# Reading a Nanobody Interface on a Nucleotidyltransferase Domain

Target, a nucleotidyltransferase domain-containing protein from Bacillota: MSKEVVQVRILELNHILEELRSALCHIFGNKLNHIWLYGSYARGDNDEESDLDILALVDLSKNELAAYRREVSDLSSELDLQYGVLLSIKLQDTETFHRYSDSLPFFQNVIKEGISIV

Starting binder, a nanobody: QVQLQESGGGLVQAGGSLRLSCAASGRTSSIYAMGWFRQAPGKEREFVATVIWTNGLTVYADFVKGRFTLSRDNAKNMVYLQMNSLKPEDTAVYYCGALEEPGGVQQPELVDYWGQGTQVTVSS

Here is the predicted structure of the unmutated complex.
Amino acid sequence: MSKEVVQVRILELNHILEELRSALCHIFGNKLNHIWLYGSYARGDNDEESDLDILALVDLSKNELAAYRREVSDLSSELDLQYGVLLSIKLQDTETFHRYSDSLPFFQNVIKEGISIV
Amino acid sequence: QVQLQESGGGLVQAGGSLRLSCAASGRTSSIYAMGWFRQAPGKEREFVATVIWTNGLTVYADFVKGRFTLSRDNAKNMVYLQMNSLKPEDTAVYYCGALEEPGGVQQPELVDYWGQGTQVTVSS
């Protein structure tokens, strides 16, 4: 991968994340508690096959979140097509995240190496 | 060891602009992220903006609201903070910080290396 191609993708990464942040704020409003970027992009060891991993913490119950999965999936697909990325958005209720943040390996990893977008 | 040297601070009128620079030297290949933090008198040091070195991901504190832009020059091991539309409440000592490992890009207590700081004063 040439230096020029990497720099173009870097500029698009910041733009993609800002657009994603805005879209999630629109969908969830004041219920959006937090957006975490995690995985290889947060660690800085991503490549062209890496997922862009997002955890959205939402102040809704698990059952209420189910009603948003199609809308968020459509957003993900739209951004994937537009930017050529592998966006992976996980919706998580805030209560469960905080309750198990010390015991579930996935939540521990997000806290350890994740980056807060919101 | 990584050494950080800031420059570009000074006195400016409200609404004005300044550009801060930070040069990294020493074992710079170990840098995961670099960025800017600030500390006003009697306040705790707070996150301003940080960039992940390898992929260019940049995050900003909410109070920035598009007024500051962080950029980098990997070849020179430099980061820059372009500060526009400055307000008196932006008055602080601005510190360059560097991290060697993931985590803590937004938390001053987890920063591995600090510069000596550069004063920014915004007069009304």

Residues are numbered sequentially along each chain as shown, so the nanobody numbers follow no antibody scheme. Every structure and binding effect below is inferred by computation; none has been observed in an experiment.

The modelled site on the target has two characters. One part is greasy: L13 and L17 on a helix, L37 on a strand, and I115 near the chain's end. The other is more polar: N14, Y41, A42, R43, G44 and N46, plus the backbone of S116. The nanobody meets the greasy part mainly with I52, L57 and V59 from CDR2 and V105 from CDR3. Around the rest sit Y32 from CDR1, T54, N55, G56 and T58 from CDR2, and P102 and Q106 from CDR3.

Each mutant below is compared with the parent sequence, meaning the best design so far. A replacement enters the parent only when the text says so.

## Y to F at position 32, T to S at position 54

In the parent sequence, the binder's Y32 lies against the target's R43, and its side chain hydrogen-bonds to the backbone of A42. T54 makes a side-chain hydrogen bond to the backbone of G44. In what direction, if any, would this pair of replacements move binding to the target?

Result: No clear direction; predicted binding stays about where it was, and the parent sequence is kept. F32 still rests on R43 but loses the bond to A42, while S54 keeps its bond to G44. Phenylalanine retains the aromatic ring and serine retains a hydroxyl, which probably explains the small effect.

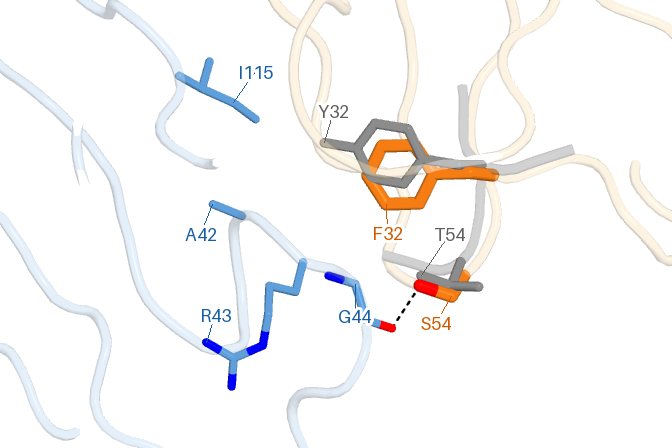
Close-up of Y32F and T54S, with old side chains in gray, new ones in orange, and the target's A42, R43, G44 and I115 in blue. Each close-up shows one of several predicted models, with close polar atoms joined by dashes; the discussion ignores those that don't recur across predictions.

## Y to L at position 32, G to S at position 56

Y32 again starts with its contact to R43 and its bond to A42. G56 hydrogen-bonds through its backbone to the target's N14. What happens to affinity for the target when both replacements are introduced into the binder?

Result: Affinity is predicted to fall, and the parent sequence stands. L32 only grazes R43 and G44, while S56 keeps the backbone bond to N14. Elsewhere, P102 gains a contact with D45, but I52 loses I115, L57 loses L37, and Q106 loses its bond to S116. Leucine has neither ring nor hydroxyl, a plausible reason for the weaker hold at R43, though the pair was tested together.

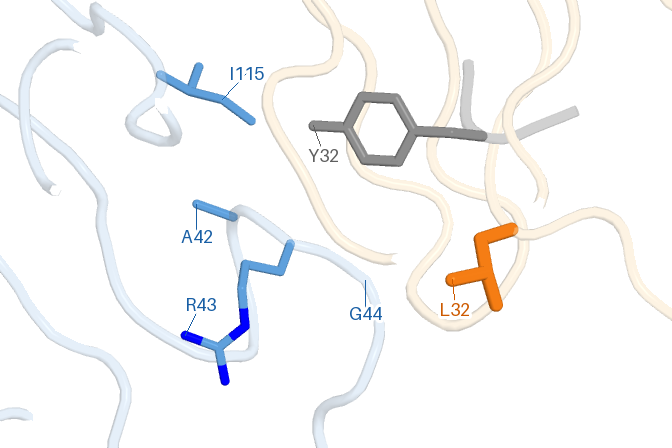
Close-up of Y32L beside the target's A42, R43, G44 and I115.

## I to F at position 52, P to Y at position 102

The binder's I52 sits against the target's A42 and I115, and P102 lies against R43. Both replacements bring in a larger aromatic side chain. Does this mutant represent an improvement in binding to the target?

Result: No, a large regression is predicted, and the parent sequence is unchanged. The model does not settle on a reliable placement for either new residue, so there are no new contacts to read. The added bulk may not fit, but the pair cannot show which position matters more.

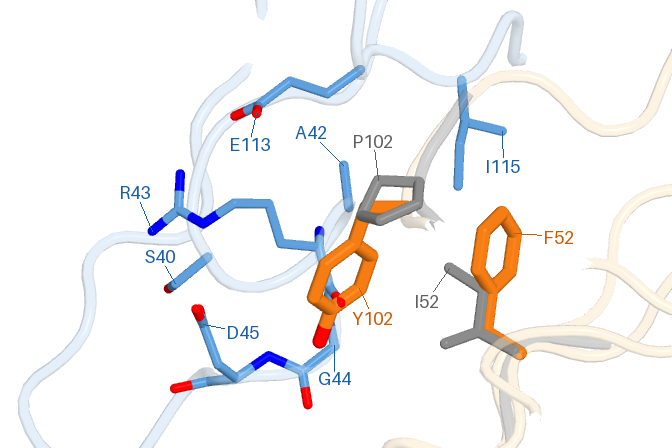
Close-up of I52F and P102Y, with the mutant laid onto the parent's pose near the target's S40, A42, R43, G44, D45, E113 and I115.

## L to R at position 57

This mutant carries a single replacement. L57 nestles against two target leucines, L17 and L37, and arginine would put a long, charged side chain there. Before I put it on the order sheet, tell me: does it hurt binding to the target?

Result: Yes, predicted binding suffers badly, and the parent sequence remains. No dependable position emerges for R57. The likely reason is simple: a positive charge is a poor partner for a leucine-lined surface.

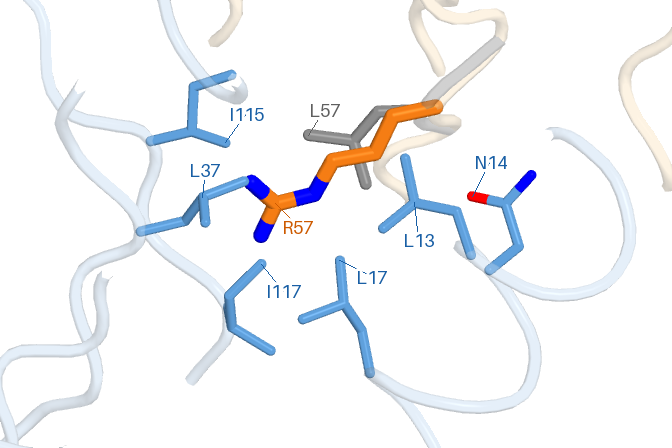
Close-up of L57R, with the mutant laid onto the parent's pose near the target's L13, N14, L17, L37, I115 and I117.

## G to D at position 56, V to R at position 105

G56 offers its backbone to N14, while V105 rests on the target's I115. Both replacements introduce charge, negative at 56 and positive at 105. Please excuse the basic question, but what does this pair do to affinity for the target?

Result: It reduces it, by a wide margin in the prediction, so the parent sequence stays. Neither D56 nor R105 can be placed with confidence. Charge facing greasy I115 probably contributes at position 105, but the share owed to D56 is unknown.

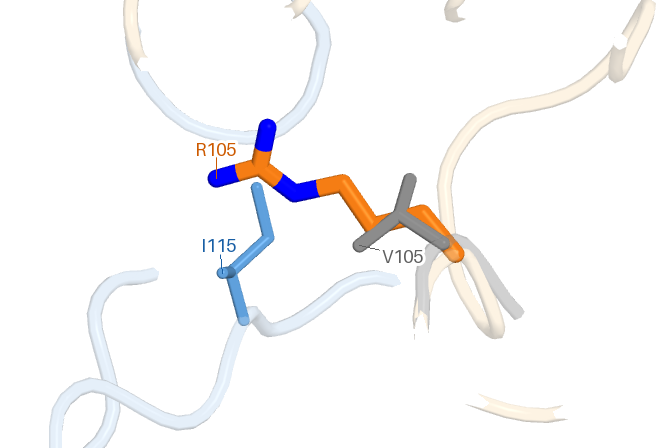
Close-up of V105R, with the mutant laid onto the parent's pose near the target's I115.

## G to Y at position 56, G to L at position 103

G56 has its backbone bond to N14. G103, in CDR3, makes only slight contact with the target's K112 and E113. Both glycines now receive sizeable side chains. In what direction, if any, does binding move?

Result: Downward, according to the prediction, and the parent sequence is retained. The model is unsure where Y56 and L103 go. Added size where there was none may be the trouble, though the two effects cannot be separated.

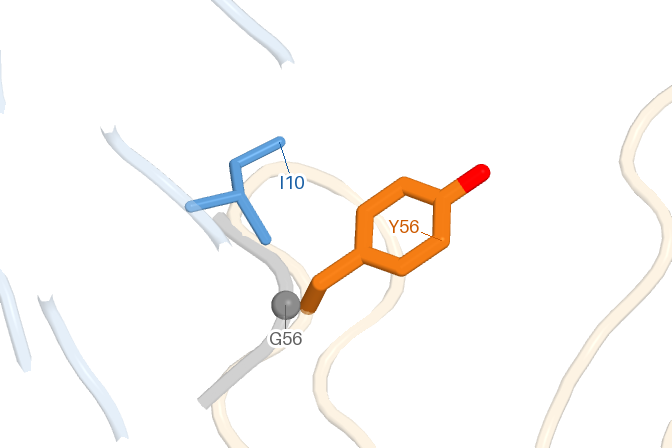
Close-up of G56Y near the target's I10.

## I to R at position 52

Here I52 is changed alone. It begins against A42 and I115, and the replacement exchanges a greasy side chain for a long, positively charged one. What happens to affinity for the target?

Result: Affinity is predicted to fall sharply, leaving the parent sequence as it was. R52 has no trustworthy placement. Losing a greasy partner for I115 and adding charge beside it is the likely cause.

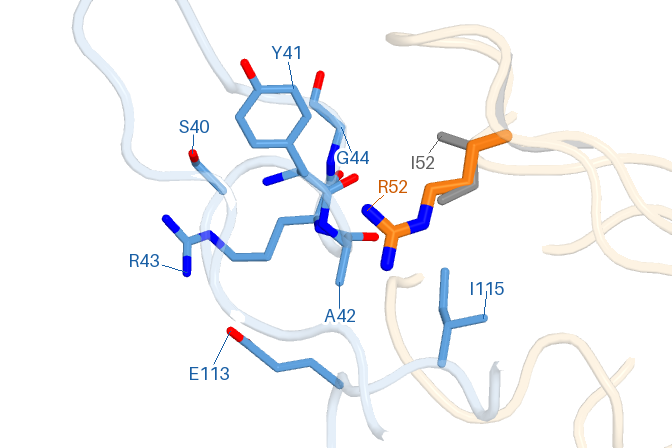
Close-up of I52R, with the mutant laid onto the parent's pose near the target's S40, Y41, A42, R43, G44, E113 and I115.

## G to N at position 56, G to K at position 103

The same two glycines change again, this time to polar asparagine and positively charged lysine. G56 contributes its backbone bond to N14, and G103 has its faint contact with K112 and E113. Does this mutant represent an improvement in binding to the target?

Result: No; predicted binding is neither clearly better nor clearly worse, and the parent sequence is kept. N56 preserves the backbone bond to N14, and K103 touches K112 and E113 as lightly as glycine did. With the contacts essentially unchanged, a flat result is unsurprising.

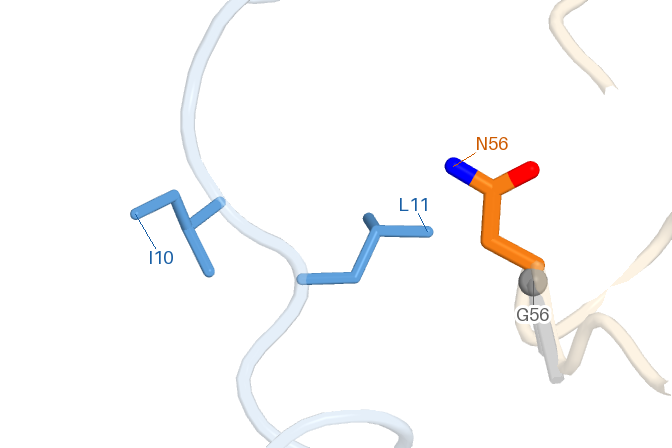
Close-up of G56N near the target's I10 and L11.

## P to D at position 102, Q to R at position 106

P102 lies against the target's R43. Q106 touches S116 and forms a side-chain hydrogen bond to its backbone. Aspartate would set a negative charge near positive R43. Before I put this pair on the order sheet, tell me: does it hurt binding to the target?

Result: Yes, the predicted loss is large, and the parent sequence holds. Neither D102 nor R106 settles into a reliable position. Opposite charge at R43 is evidently not enough to rescue this pair, and the contacts do not show which replacement does the damage.

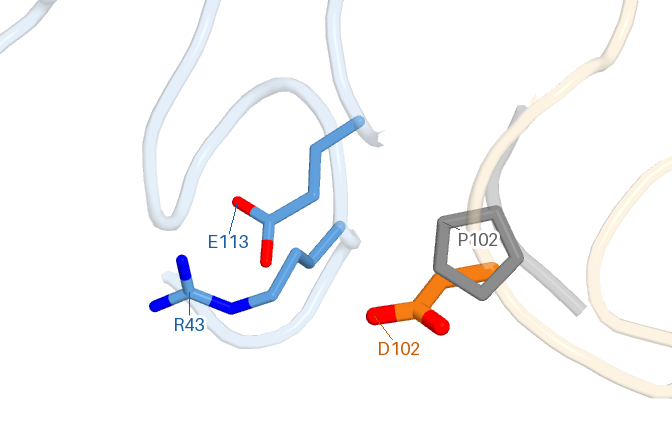
Close-up of P102D near the target's R43 and E113.

## N to I at position 55, L to W at position 57

N55 is busy: it lies against L13, bonds to the backbone of Y41, and hydrogen-bonds with N46. L57 sits on L17 and L37. Isoleucine removes a polar group, while tryptophan adds aromatic bulk. Please excuse the basic question, but what does the pair do to affinity for the target?

Result: It lowers it greatly, in the model's estimate, and the parent sequence continues. Both new residues lack a confident position. Isoleucine's side chain cannot hydrogen-bond as asparagine's does, a likely part of the loss, but tryptophan's role remains open.

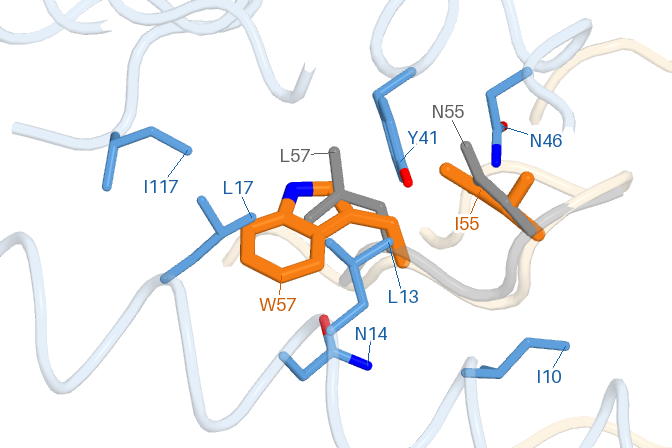
Close-up of L57W and N55I, with the mutant laid onto the parent's pose near the target's I10, L13, N14, L17, Y41, N46 and I117.

## I to M at position 52, L to V at position 57

Now the greasy character is preserved at both positions. I52 starts on A42 and I115, and L57 on L17 and L37. Methionine is longer and more flexible than isoleucine; valine is smaller than leucine. In what direction, if any, would these replacements move binding?

Result: Downward, and far, by prediction; the parent sequence is not altered. M52 and V57 have no well-defined placement. Greasiness alone seems insufficient, so side-chain shape and size may matter too, though the pair leaves the culprit unidentified.

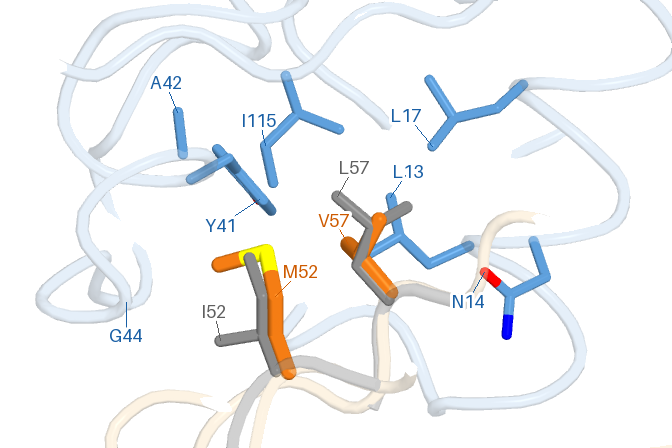
Close-up of L57V and I52M near the target's L13, N14, L17, Y41, A42, G44 and I115.

## V to Y at position 59, Q to N at position 106

V59 rests on the target's I115, while Q106 bonds to the backbone of S116 and lies against that residue. Tyrosine is much larger than valine; asparagine is a shorter version of glutamine. What happens to affinity for the target?

Result: Affinity is predicted to fall steeply, and the parent sequence stays in place. The model cannot place Y59 or N106 confidently. Tyrosine's bulk and asparagine's shorter reach are both possible causes, and nothing here separates them.

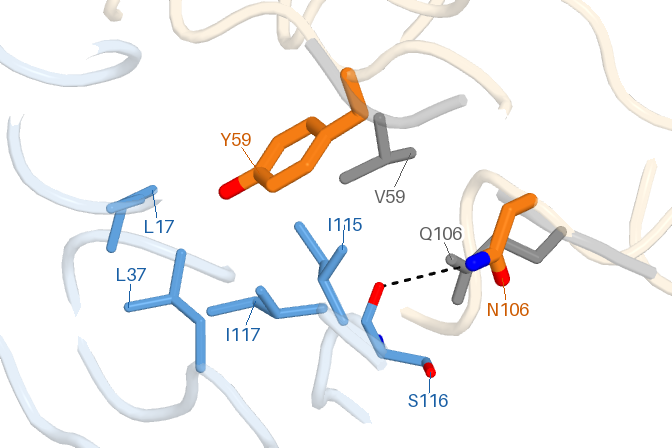
Close-up of V59Y and Q106N near the target's L17, L37, I115, S116 and I117.

## G to S at position 56, L to F at position 57

G56 still supplies its backbone bond to N14, and L57 still lies on L17 and L37. Serine adds a small polar side chain, phenylalanine a greasy ring. Does this mutant represent an improvement in binding to the target?

Result: Yes, a predicted improvement, and both replacements enter the parent sequence. F57 reaches L13, L17, L37 and I115. There is a price: S56 merely brushes I10, I52 lets go of I115, and N55 of L13. The ring's wider greasy contact may outweigh those losses, but the two replacements arrive together.

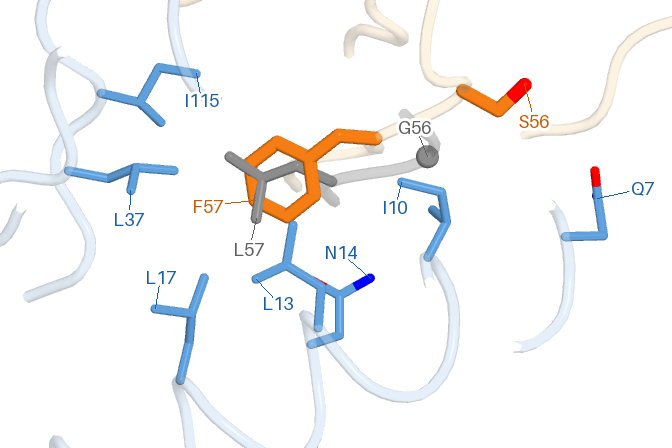
Close-up of L57F and G56S near the target's Q7, I10, L13, N14, L17, L37 and I115.

## F to I at position 57

The parent sequence now carries S56 and F57, with F57 touching L13, L17, L37 and I115. This single replacement trades the ring for a smaller, branched side chain. Before I put it on the order sheet, tell me: does it hurt binding to the target?

Result: No, it is predicted to help, and I57 joins S56 in the parent sequence. I57 contacts L17, L37 and Y41. Meanwhile I52 regains I115, and the backbone of S56 regains its bond to N14. Isoleucine's smaller size probably leaves room for these neighbours.

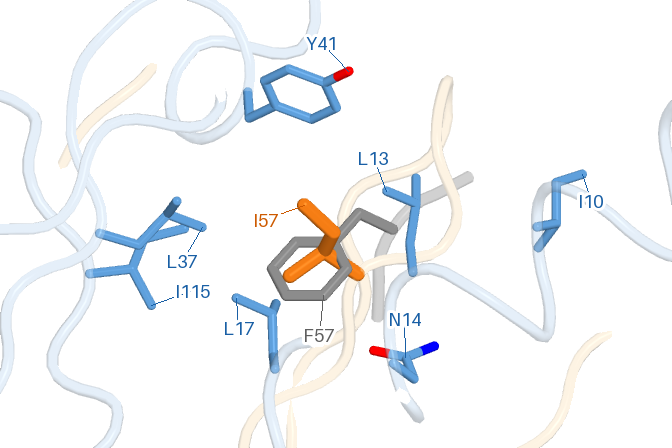
Close-up of F57I near the target's I10, L13, N14, L17, L37, Y41 and I115.

## Q to R at position 106, L to R at position 110

Q106 bonds to the backbone of S116 and rests against it. L110, also in CDR3, has no lasting contact with the target. Both become arginine. Please excuse the basic question, but what does this do to affinity for the target?

Result: It raises it, in the prediction, and both arginines are carried forward. R106 keeps both of glutamine's contacts with S116, while R110 only skims K112. I57 also gains L13, and I52 gives up A42. These modest shifts do not clearly explain the gain, nor show which arginine deserves credit.

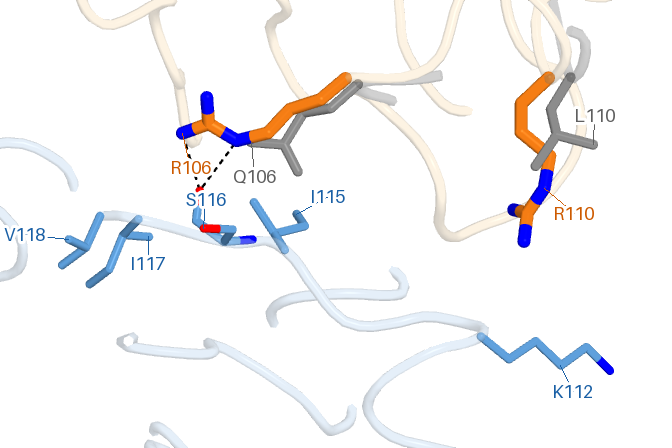
Close-up of Q106R and L110R near the target's K112, I115, S116, I117 and V118.

## Y to H at position 32, T to Q at position 58

Y32 retains its contact with R43 and its bond to A42. T58 hydrogen-bonds through its backbone to N14. Histidine is a smaller, more polar ring than tyrosine, and glutamine is longer than threonine. In what direction, if any, does binding move?

Result: Downward, with a large predicted loss, so the parent sequence keeps Y32 and T58. Neither replacement has a reliable modelled position. Histidine may be a poorer match at R43, but Q58 could be equally responsible.

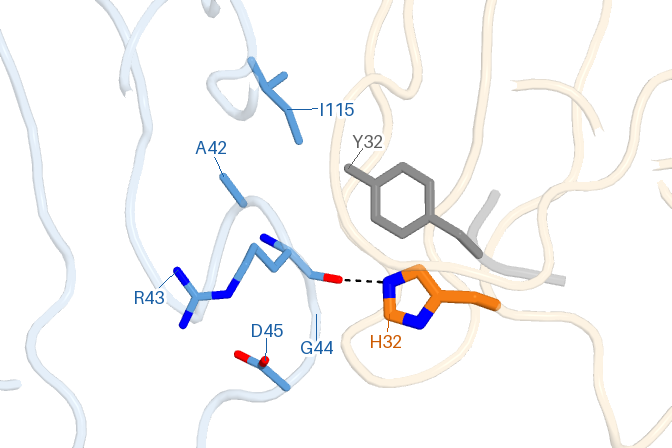
Close-up of Y32H near the target's A42, R43, G44, D45 and I115.

## The overall best design

The best design differs from the start by S56, I57, R106 and R110, and its predicted binding is far better than the starting nanobody's.

Final binder: QVQLQESGGGLVQAGGSLRLSCAASGRTSSIYAMGWFRQAPGKEREFVATVIWTNSITVYADFVKGRFTLSRDNAKNMVYLQMNSLKPEDTAVYYCGALEEPGGVRQPERVDYWGQGTQVTVSS

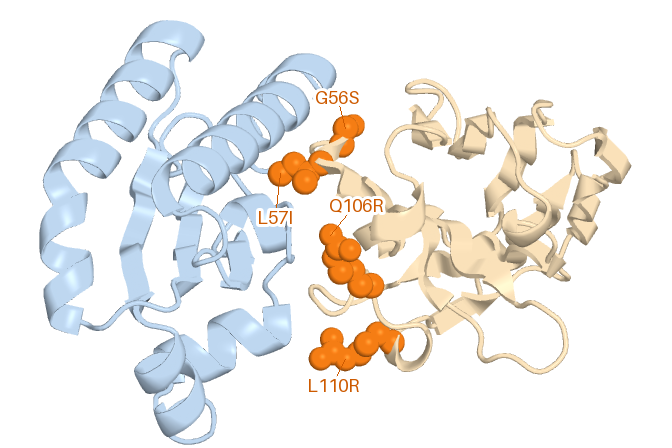
The whole final complex, with the target in pale blue, the binder in pale orange, and the side chains that differ from the start as orange spheres.

## What this target wants from a binder

The predictions favor a compact, greasy CDR2 centre. Position 57 carries much of it, facing L13, L17, L37 and Y41. Isoleucine does best there, ahead of phenylalanine in a direct comparison, while arginine alone is heavily penalized. Tryptophan and valine appear only in losing pairs, so their own effects remain uncertain. Position 52 favors isoleucine against I115; arginine alone fails there, and phenylalanine and methionine fail in company. Valine at 59 and 105 also suits I115, although their replacements were tested only in pairs.

Around that centre, the predictions favor keeping polar contacts. N55 serves Y41 and N46, a small hydroxyl residue at 54 serves G44, and the backbones at 56 and 58 serve N14. Position 56 tolerates serine or asparagine in some pairings; aspartate and tyrosine appear only in losing ones.

At position 32, tyrosine or phenylalanine looks suitable beside R43, with leucine and histidine less promising. Proline at 102 is the safest choice tested. At 106, the side chain should reach S116: glutamine and arginine both do so in the model, yet arginine also appears in a losing pair with aspartate at 102, so its value may depend on its company. Arginine at 110 is supported only alongside arginine at 106.

Above all, the predictions advise against placing charge in the greasy centre, and against assuming that any greasy side chain will do.